Binder design against a FAS1 domain-containing protein from Pontibacter

Target sequence: MTLTQNNLYIRFLLIALFAVWGRVGQAQENRPMMEYLVQERPVLAGLLTKAGLTPMLSGDAPITLFAPPESALQSINGESPERLRAILSSHIVRGIHLEQDLKEGKTLKSACSSTGLTVYRKKGQALINGVPIQRPNLQVRNGVVHGLGGLIRS

Starting minibinder sequence: MNIKILEKYFEGILFFFVKIGKYRFFLALQGKSEEEFKRIIKEELKKIFKLKDEEAFEELLKLFLEFKKKYGDRFTFYFYKDD

Predicted complex (target, then binder):
């Protein structure tokens, strides 16, 4: 049936358009944070969704996310939504905090924790509560993502 | 056509983004029913295609409120307007 070949061509065009949208997001300032997370850090996006934290990351207000690596997220995969919220909210700070602005001794207030996050610097590298920032300053439409070397825990 | 869609399925969660002009929706559906969910959205998008952006937004908002009643805690959504 000739329609099968036309469907494949149309599907190929739709896939190409979808891929172009993903690549336009490489400008980084144009992707909202949750769109970036769903595409590039899906484990974290899923846990944030289960934790009910996506509204905090999806508004117009500037936000900074300290993103743990996928391997560190495995240790909390089975936690309750309430526990996930407590853990993951410690990785979310209101406002834009670029790595170069994170000075030794600075305290950042997490979105839901009564305790702050403390910045240390070691050999030019920023550490958040002792956890190093490995991939800093990924700018998204409504904020910044810093890739961490581990999970921030109590 | 000023409607843009991104969808991704990961670990039992269907993520869905809809952009209509300056209006944006983010949706997450946990668990089963992805095919029914997508079919209903596709039908609604066909109905709203001719509407102005604000009217299309309002019709999608109504649909997503119905989804919240239907799917309960398995479904979450939010929306915002650019600039």
């Amino acid at each position: 049936m000739t329609l099968t070949q036309n469907n494949l061509y149309i599907r190929f065009l739709l896939i190409a358009l979808f891929a172009v949208w993903g690549r336009v997001g490489q400008a980084q300032e144009n992707r909202p944070m949750m769109e970036y997370l769903v595409q590039e850090r899906p484990v974290l996006a899923g846990l944030l969704t289960k934790a009910g934290l996506t509204p905090m990351l999806s508004g117009d207000a500037p936000i900074t996310l300290f993103a743990p690596p996928e391997s560190a997220l495995q240790s909390i995969n089975g936690e309750s939504p309430e526990r996930l919220r407590a853990i993951l909210s410690s990785h979310i700070v209101r406002g834009i905090h670029l790595e170069q602005d994170l000075k030794e001794g600075k305290t950042l207030k997490s979105a839901c924790s009564s305790t702050g996050l403390t910045v240390y610097r070691k050999k030019g590298q920023a550490l958040i509560n002792g956890v190093p920032i490995q991939r800093p300053n990924l700018q998204v439409r409504n904020g910044v993502v810093h890739g961490l070397g581990g999970l921030i825990r109590s | 056509m000023n409607i843009k869609i991104l969808e991704k399925y990961f670990e039992g969660i269907l993520f869905f983004f809809v952009k209509i002009g300056k209006y944006r929706f983010f949706l997450a559906l946990q668990g089963k029913s992805e095919e029914e969910f997508k079919r209903i959205i596709k039908e609604e998008l066909k109905k709203i295609f001719k509407l102005k952006d604000e009217e299309a937004f309002e019709e999608l908002l109504k649909l997503f409120l119905e989804f919240k009643k239907k799917y309960g805690d398995r479904f979450t959504f939010y929306f915002y307007k650019d600039d």

All structures and binding effects described here are computed predictions, not measurements.

Variant 1. F15M replaces Phe15, on the binder's second strand, which rests against the target's helical residues Val38, Ala45 and Thr49. The variant is a poorer predicted binder, so the starting design remains the parent sequence. No reliable pose emerges. Methionine is hydrophobic but flexible, and probably covers this patch less well than a flat ring.

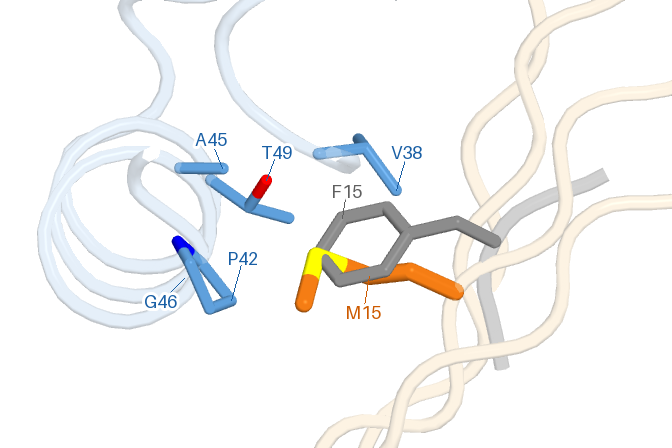
F15M near target Val38, Ala45 and Thr49, with the old side chain in gray, the new one in orange and target residues in blue. Each close-up shows one of several predicted models, with close polar atoms joined by dashes; the description keeps to bonds found in a majority of the models.

Variant 2. I13V shortens second-strand Ile13, which touches target Gly46 and Lys50, while D82Q neutralizes Asp82, a loop residue salt-bridged to target Arg141. The pair is less likely to bind, by the model, and is dropped. Its placement on the target is uncertain. Reduced packing, the missing charge or both could be responsible.

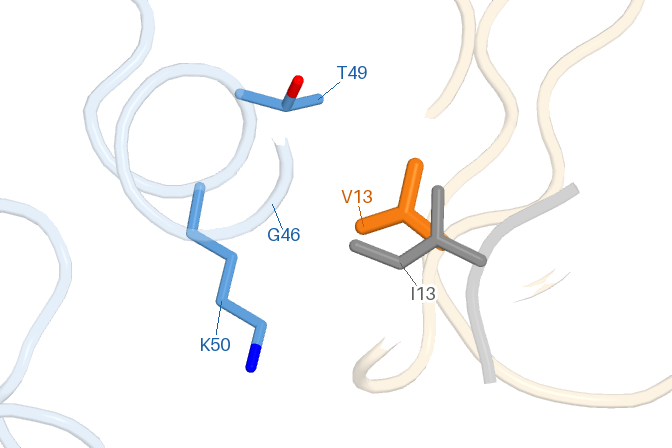
I13V beside target Gly46, Thr49 and Lys50.

Variant 3. Y80K puts lysine on the fourth strand, where Tyr80 lies against target Pro32. Predicted binding is about the same, and the parent sequence stays. The pose shifts: Lys80 forms a salt bridge with target Asp60 but sits near the like-charged Arg141, and binder Lys8 loses its hydrogen bond to the backbone of target Val38. The gains and losses plausibly cancel.

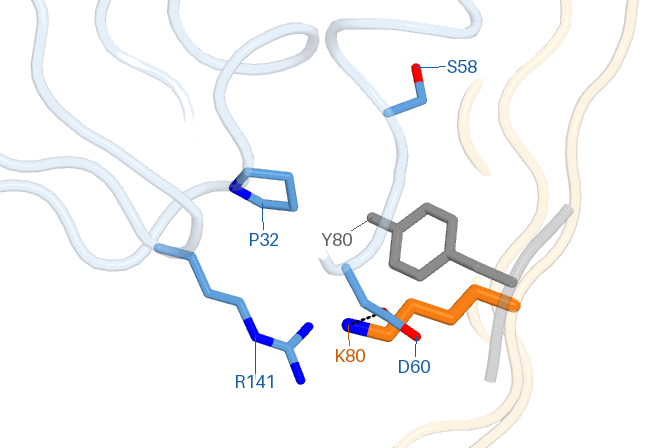
Y80K among target Pro32, Ser58, Asp60 and Arg141.

Variant 4. F17Y adds a hydroxyl to second-strand Phe17, which packs against Met34, Glu35 and Val38 on a target helix. This variant is expected to be a much weaker binder and is discarded. The model cannot place it with confidence. The site may have neither room nor a hydrogen-bond partner for the hydroxyl.

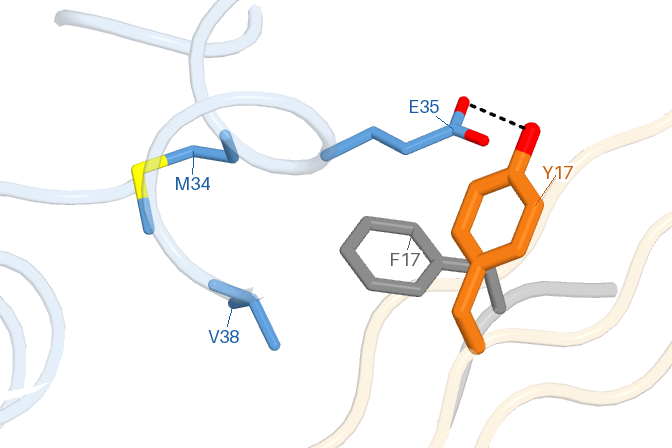
F17Y next to target Met34, Glu35 and Val38.

Variant 5. F17L exchanges the same ring, with its contacts to target Met34, Glu35 and Val38, for a branched aliphatic side chain. The result is a poorer predicted binder, and Phe17 stays. Leu17 touches Glu35 and Gln39 but no longer Met34 or Val38. Binder Tyr78 picks up Met34, and binder Glu11 hydrogen-bonds to target Asn77, yet these gains apparently cannot replace the ring's hydrophobic packing.

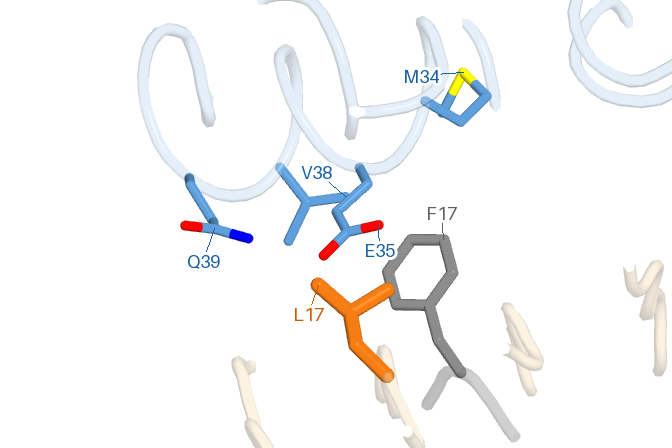
F17L with target Met34, Glu35, Val38 and Gln39.

Variant 6. R24L removes the charge of third-strand Arg24, which only grazes target Pro32 and Glu35. By the model, the variant is about as likely to bind as the parent sequence, and it is not adopted. Leu24 settles against Pro32, but this small hydrophobic contact seems to add little.

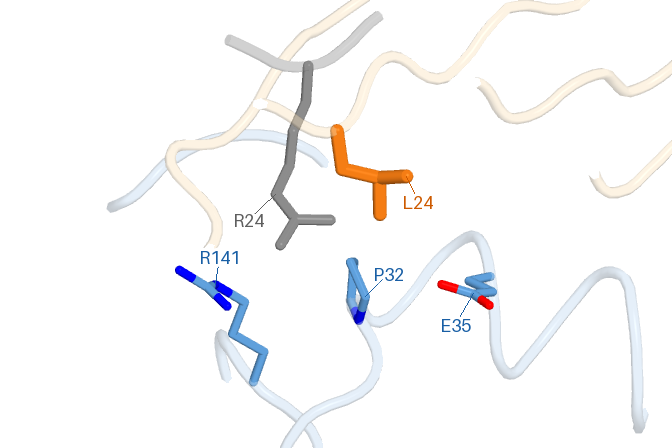
R24L near target Pro32, Glu35 and Arg141.

Variant 7. F15N places a small amide where Phe15 covers target Val38, Ala45 and Thr49. It gives a far poorer predicted binder and is set aside. There is no dependable pose to inspect. Asparagine lacks both the ring and the nonpolar bulk that methionine retains, which may explain the larger loss.

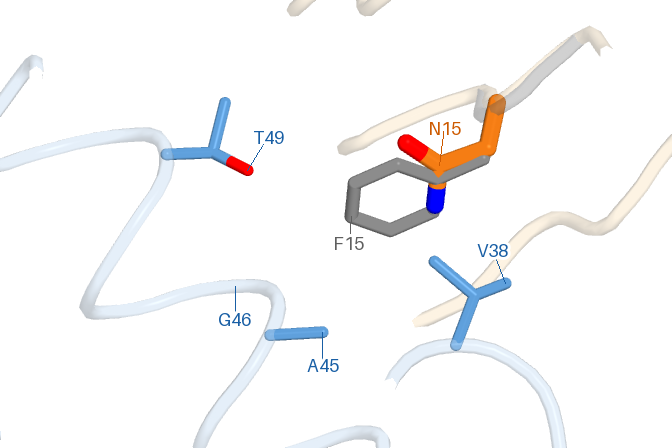
F15N laid onto the parent sequence's pose, with target Val38, Ala45, Gly46 and Thr49.

Variant 8. E7Q neutralizes first-strand Glu7, which has no stable contact with the target. The variant is expected to bind about as strongly as the parent sequence, which is retained. Gln7 also stays clear of the target, so the charge here probably matters little.

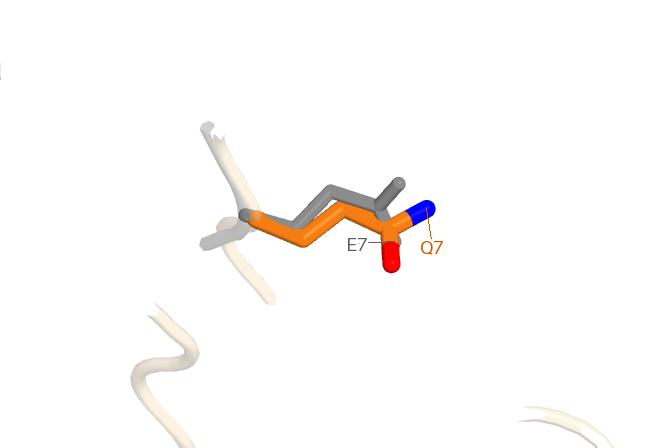
E7Q, with no target residue close enough to be drawn.

Variant 9. I13L moves the branch point of Ile13, the binder residue against target Gly46 and Lys50. The model makes this variant less likely to bind, so isoleucine stays. Leu13 keeps both contacts and adds Thr49, while binder Lys8 loses its hydrogen bond to the target's Val38 backbone. That loss may contribute, although variant 3 tolerates it. Isoleucine's beta branching may also suit the strand better.

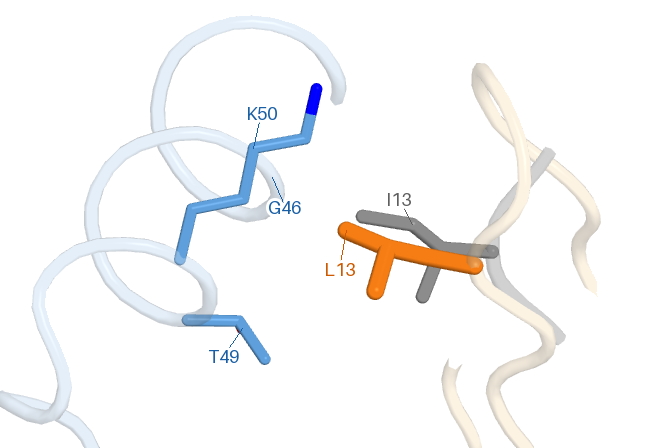
I13L against target Gly46, Thr49 and Lys50.

Variant 10. L6F and F10V both alter the first strand, where Leu6 touches target Glu35 and Gln39, and Phe10 touches target Pro42 and Val43. Together they give a better predicted binder, which becomes the parent sequence. Phe6 keeps only Gln39 and Val10 only Pro42, while binder Phe15 gains target Gly46. Redistributing bulk may seat the sheet better on the helices, but neither mutation can be credited alone.

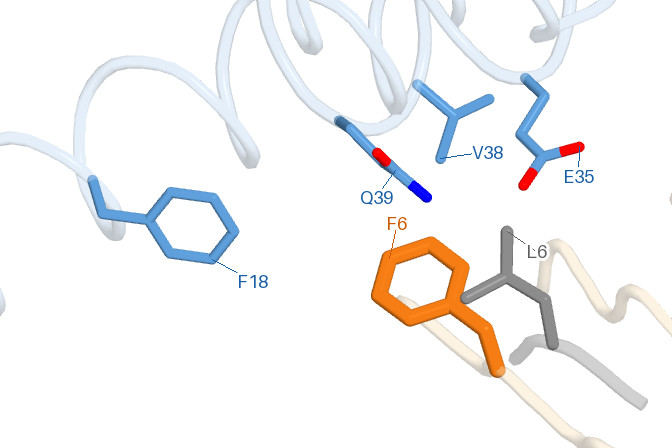
L6F near target Glu35, Val38 and Gln39.

Variant 11. A28Y enlarges third-strand Ala28, which scarcely reaches target Thr49. The variant is expected to be a stronger binder and is carried forward. Tyr28 packs against target Thr49 and Thr54, although binder Ile13 loses touch with target Lys50. The ring probably fills space that alanine leaves empty, and threonines offer both methyl groups and hydroxyls to suit a tyrosine.

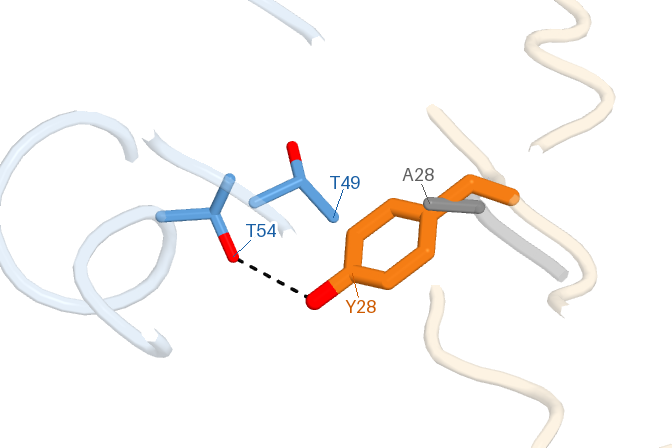
A28Y beside target Thr49 and Thr54.

Variant 12. F17N substitutes a short polar side chain for the ring on target Met34, Glu35 and Val38. By the model, this variant is far less likely to bind, and it is rejected. No convincing pose is found. With tyrosine and leucine also falling short, the site appears to need a large nonpolar ring and to penalize polar groups most.

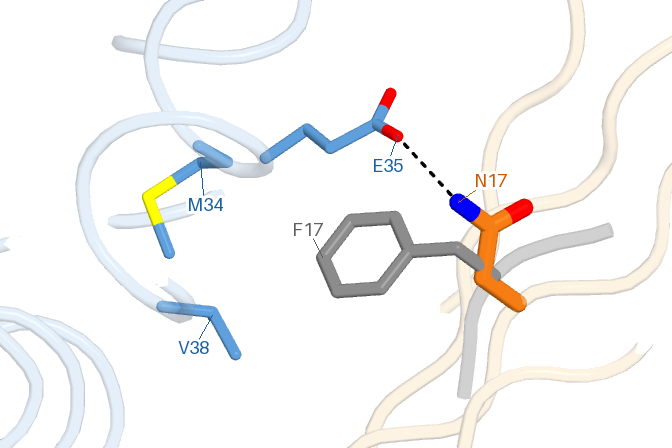
F17N facing target Met34, Glu35 and Val38.

Variant 13. D82E lengthens by one methylene the loop acid that pairs with target Arg141. The variant is a poorer predicted binder, so Asp82 remains. Glu82 makes no lasting target contact. Binder Tyr80 loses a hydrogen bond to the backbone of target Ser58, and binder Arg24 leaves target Pro32 and the like-charged Arg141. The salt bridge seems to depend on reach as well as charge.

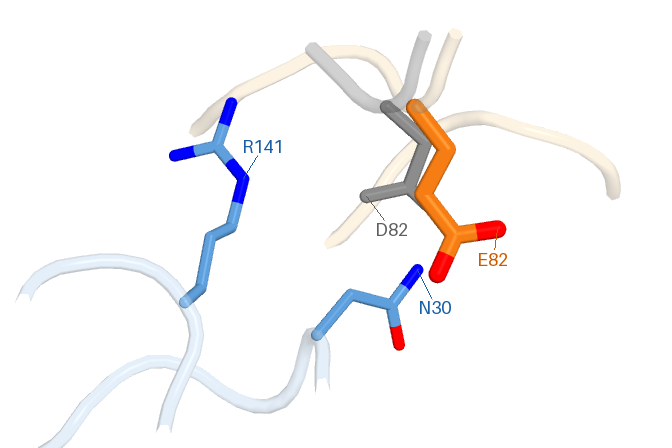
D82E with target Asn30 and Arg141.

Variant 14. K8L replaces first-strand Lys8, which lies on target Val38 and Pro42, and Y78W enlarges fourth-strand Tyr78, which lies on target Pro55 and Ser58. The combination is expected to be a much weaker binder and is not kept. Leu8 retains only Val38, whereas Trp78 holds its contacts and adds Thr54. These modest changes do not explain so large a drop, and either mutation could be the cause.

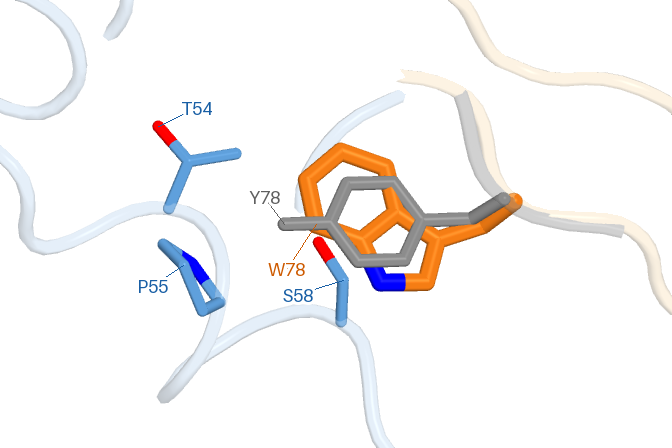
Y78W against target Thr54, Pro55 and Ser58.

Variant 15. F6Y adds a hydroxyl to the ring touching target Gln39, and D82Y replaces the acid paired with target Arg141. The variant is an about equally good predicted binder, and the parent sequence stands. Tyr6 still meets Gln39. Tyr82 packs against target Asn30, Pro32 and Arg141 and hydrogen-bonds to the Asn30 backbone. Elsewhere, binder Ile13 regains target Lys50, Phe15 loses target Gly46, and Arg24 moves away from Arg141. The new contacts may offset the lost salt bridge, though the mutations are not tested separately.

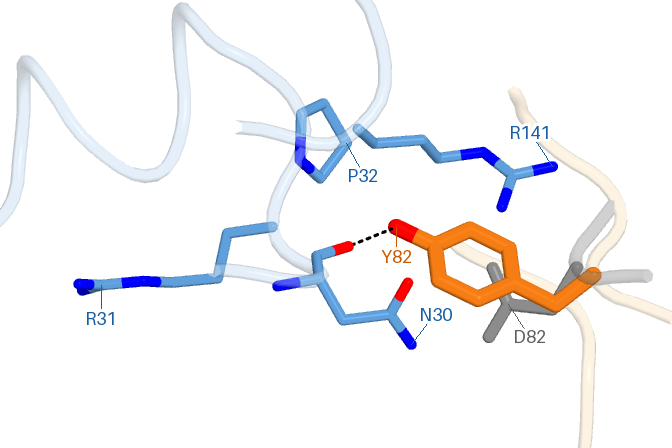
D82Y among target Asn30, Arg31, Pro32 and Arg141.

Variant 16. Y78N shrinks the binder's Tyr78, which covers target Pro55 and Ser58. This variant is less likely to bind, by the model, and tyrosine stays. Asn78 only brushes Ser58. Binder Phe15 also loses target Gly46, and binder Arg24 leaves target Arg141. The likeliest cost is the loss of the tyrosine's packing against the proline.

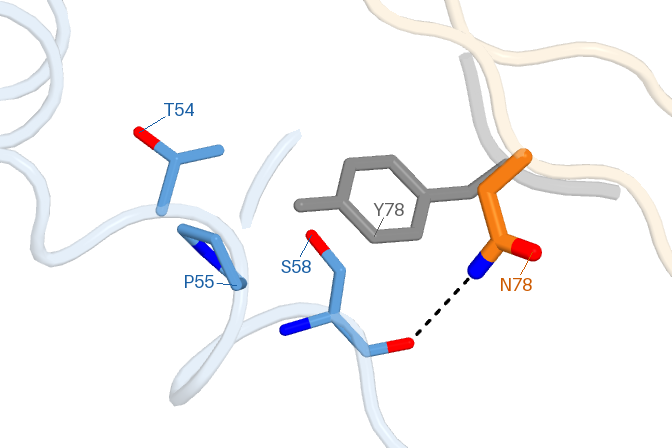
Y78N near target Thr54, Pro55 and Ser58.

Variant 17. V10K puts a charge where Val10 meets target Pro42, and I13L reshapes Ile13, now against target Gly46 and Thr49. The outcome is a far poorer predicted binder, which is discarded. Its pose is unresolved. I13L alone is unfavorable in variant 9, and lysine beside a nonpolar proline may add to the cost, though the parent sequence has since changed.

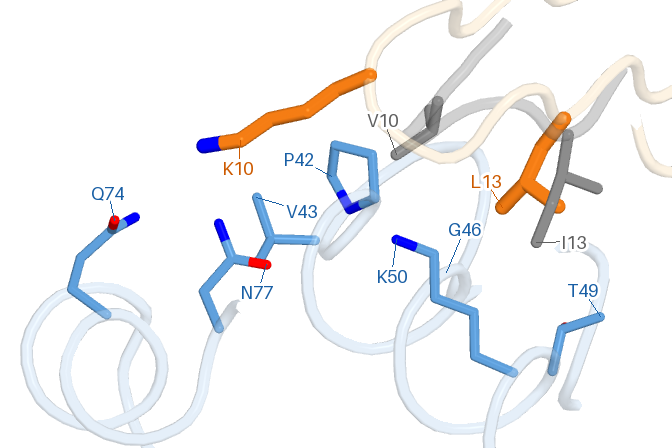
V10K and I13L laid onto the parent sequence's pose, with target Pro42, Val43, Gly46, Thr49 and Lys50.

Variant 18. F15Y adds a hydroxyl to Phe15, which now packs against target Val38, Ala45, Gly46 and Thr49. The variant is expected to be a stronger binder and becomes the parent sequence. Tyr15 stays on Val38 and hydrogen-bonds to Thr49 and the Ala45 backbone. Binder Ile13 regains target Lys50, and binder Tyr78 both packs against and hydrogen-bonds to target Thr54. The mutation probably helps because it preserves the ring while its hydroxyl finds partners, which the same change at position 17 may not.

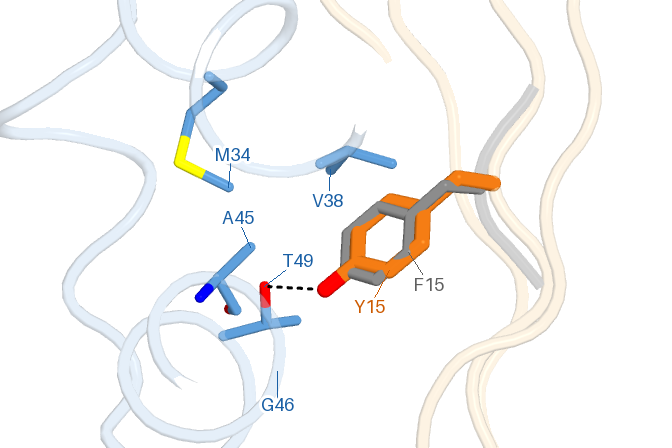
F15Y with target Val38, Ala45, Gly46 and Thr49.

Variant 18 is the best design overall. It carries L6F, F10V, A28Y and F15Y, has a confidently modelled interface, and is a far better predicted binder than the starting design.

Final sequence: MNIKIFEKYVEGILYFFVKIGKYRFFLYLQGKSEEEFKRIIKEELKKIFKLKDEEAFEELLKLFLEFKKKYGDRFTFYFYKDD

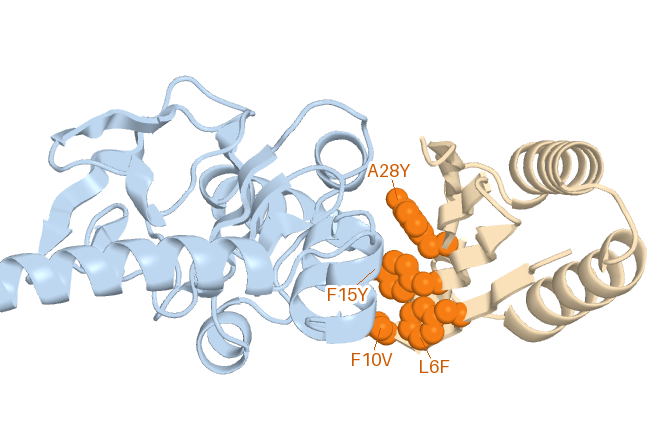
The final complex, with the target in pale blue, the binder in pale orange and side chains that differ from the start as orange spheres.

Against this target, the predictions favor a sheet that lays aromatic side chains across the helices, each matched to its patch. Binder position 17 does best with phenylalanine on target Met34, Glu35 and Val38, beside binder Phe26, which also touches Met34. Position 15 does best with tyrosine, whose hydroxyl reaches target Ala45 and Thr49. Tyrosines at 28 and 78 cover the target's Thr49, Thr54, Pro55 and Ser58.

Around this core, the model prefers isoleucine at binder position 13, and Phe6 with Val10 as a pair. At 82, aspartate suits target Arg141 better than glutamate does, while tyrosine is tolerated alongside F6Y. Positions 7, 24 and 80 accept the one substitution tried at each.

The predictions argue against losing the ring at 15, 17 or 78, adding polarity at 17, and combining K8L with Y78W or V10K with I13L. They favor a polar group in the packed interface where it keeps the packing and has a partner within reach.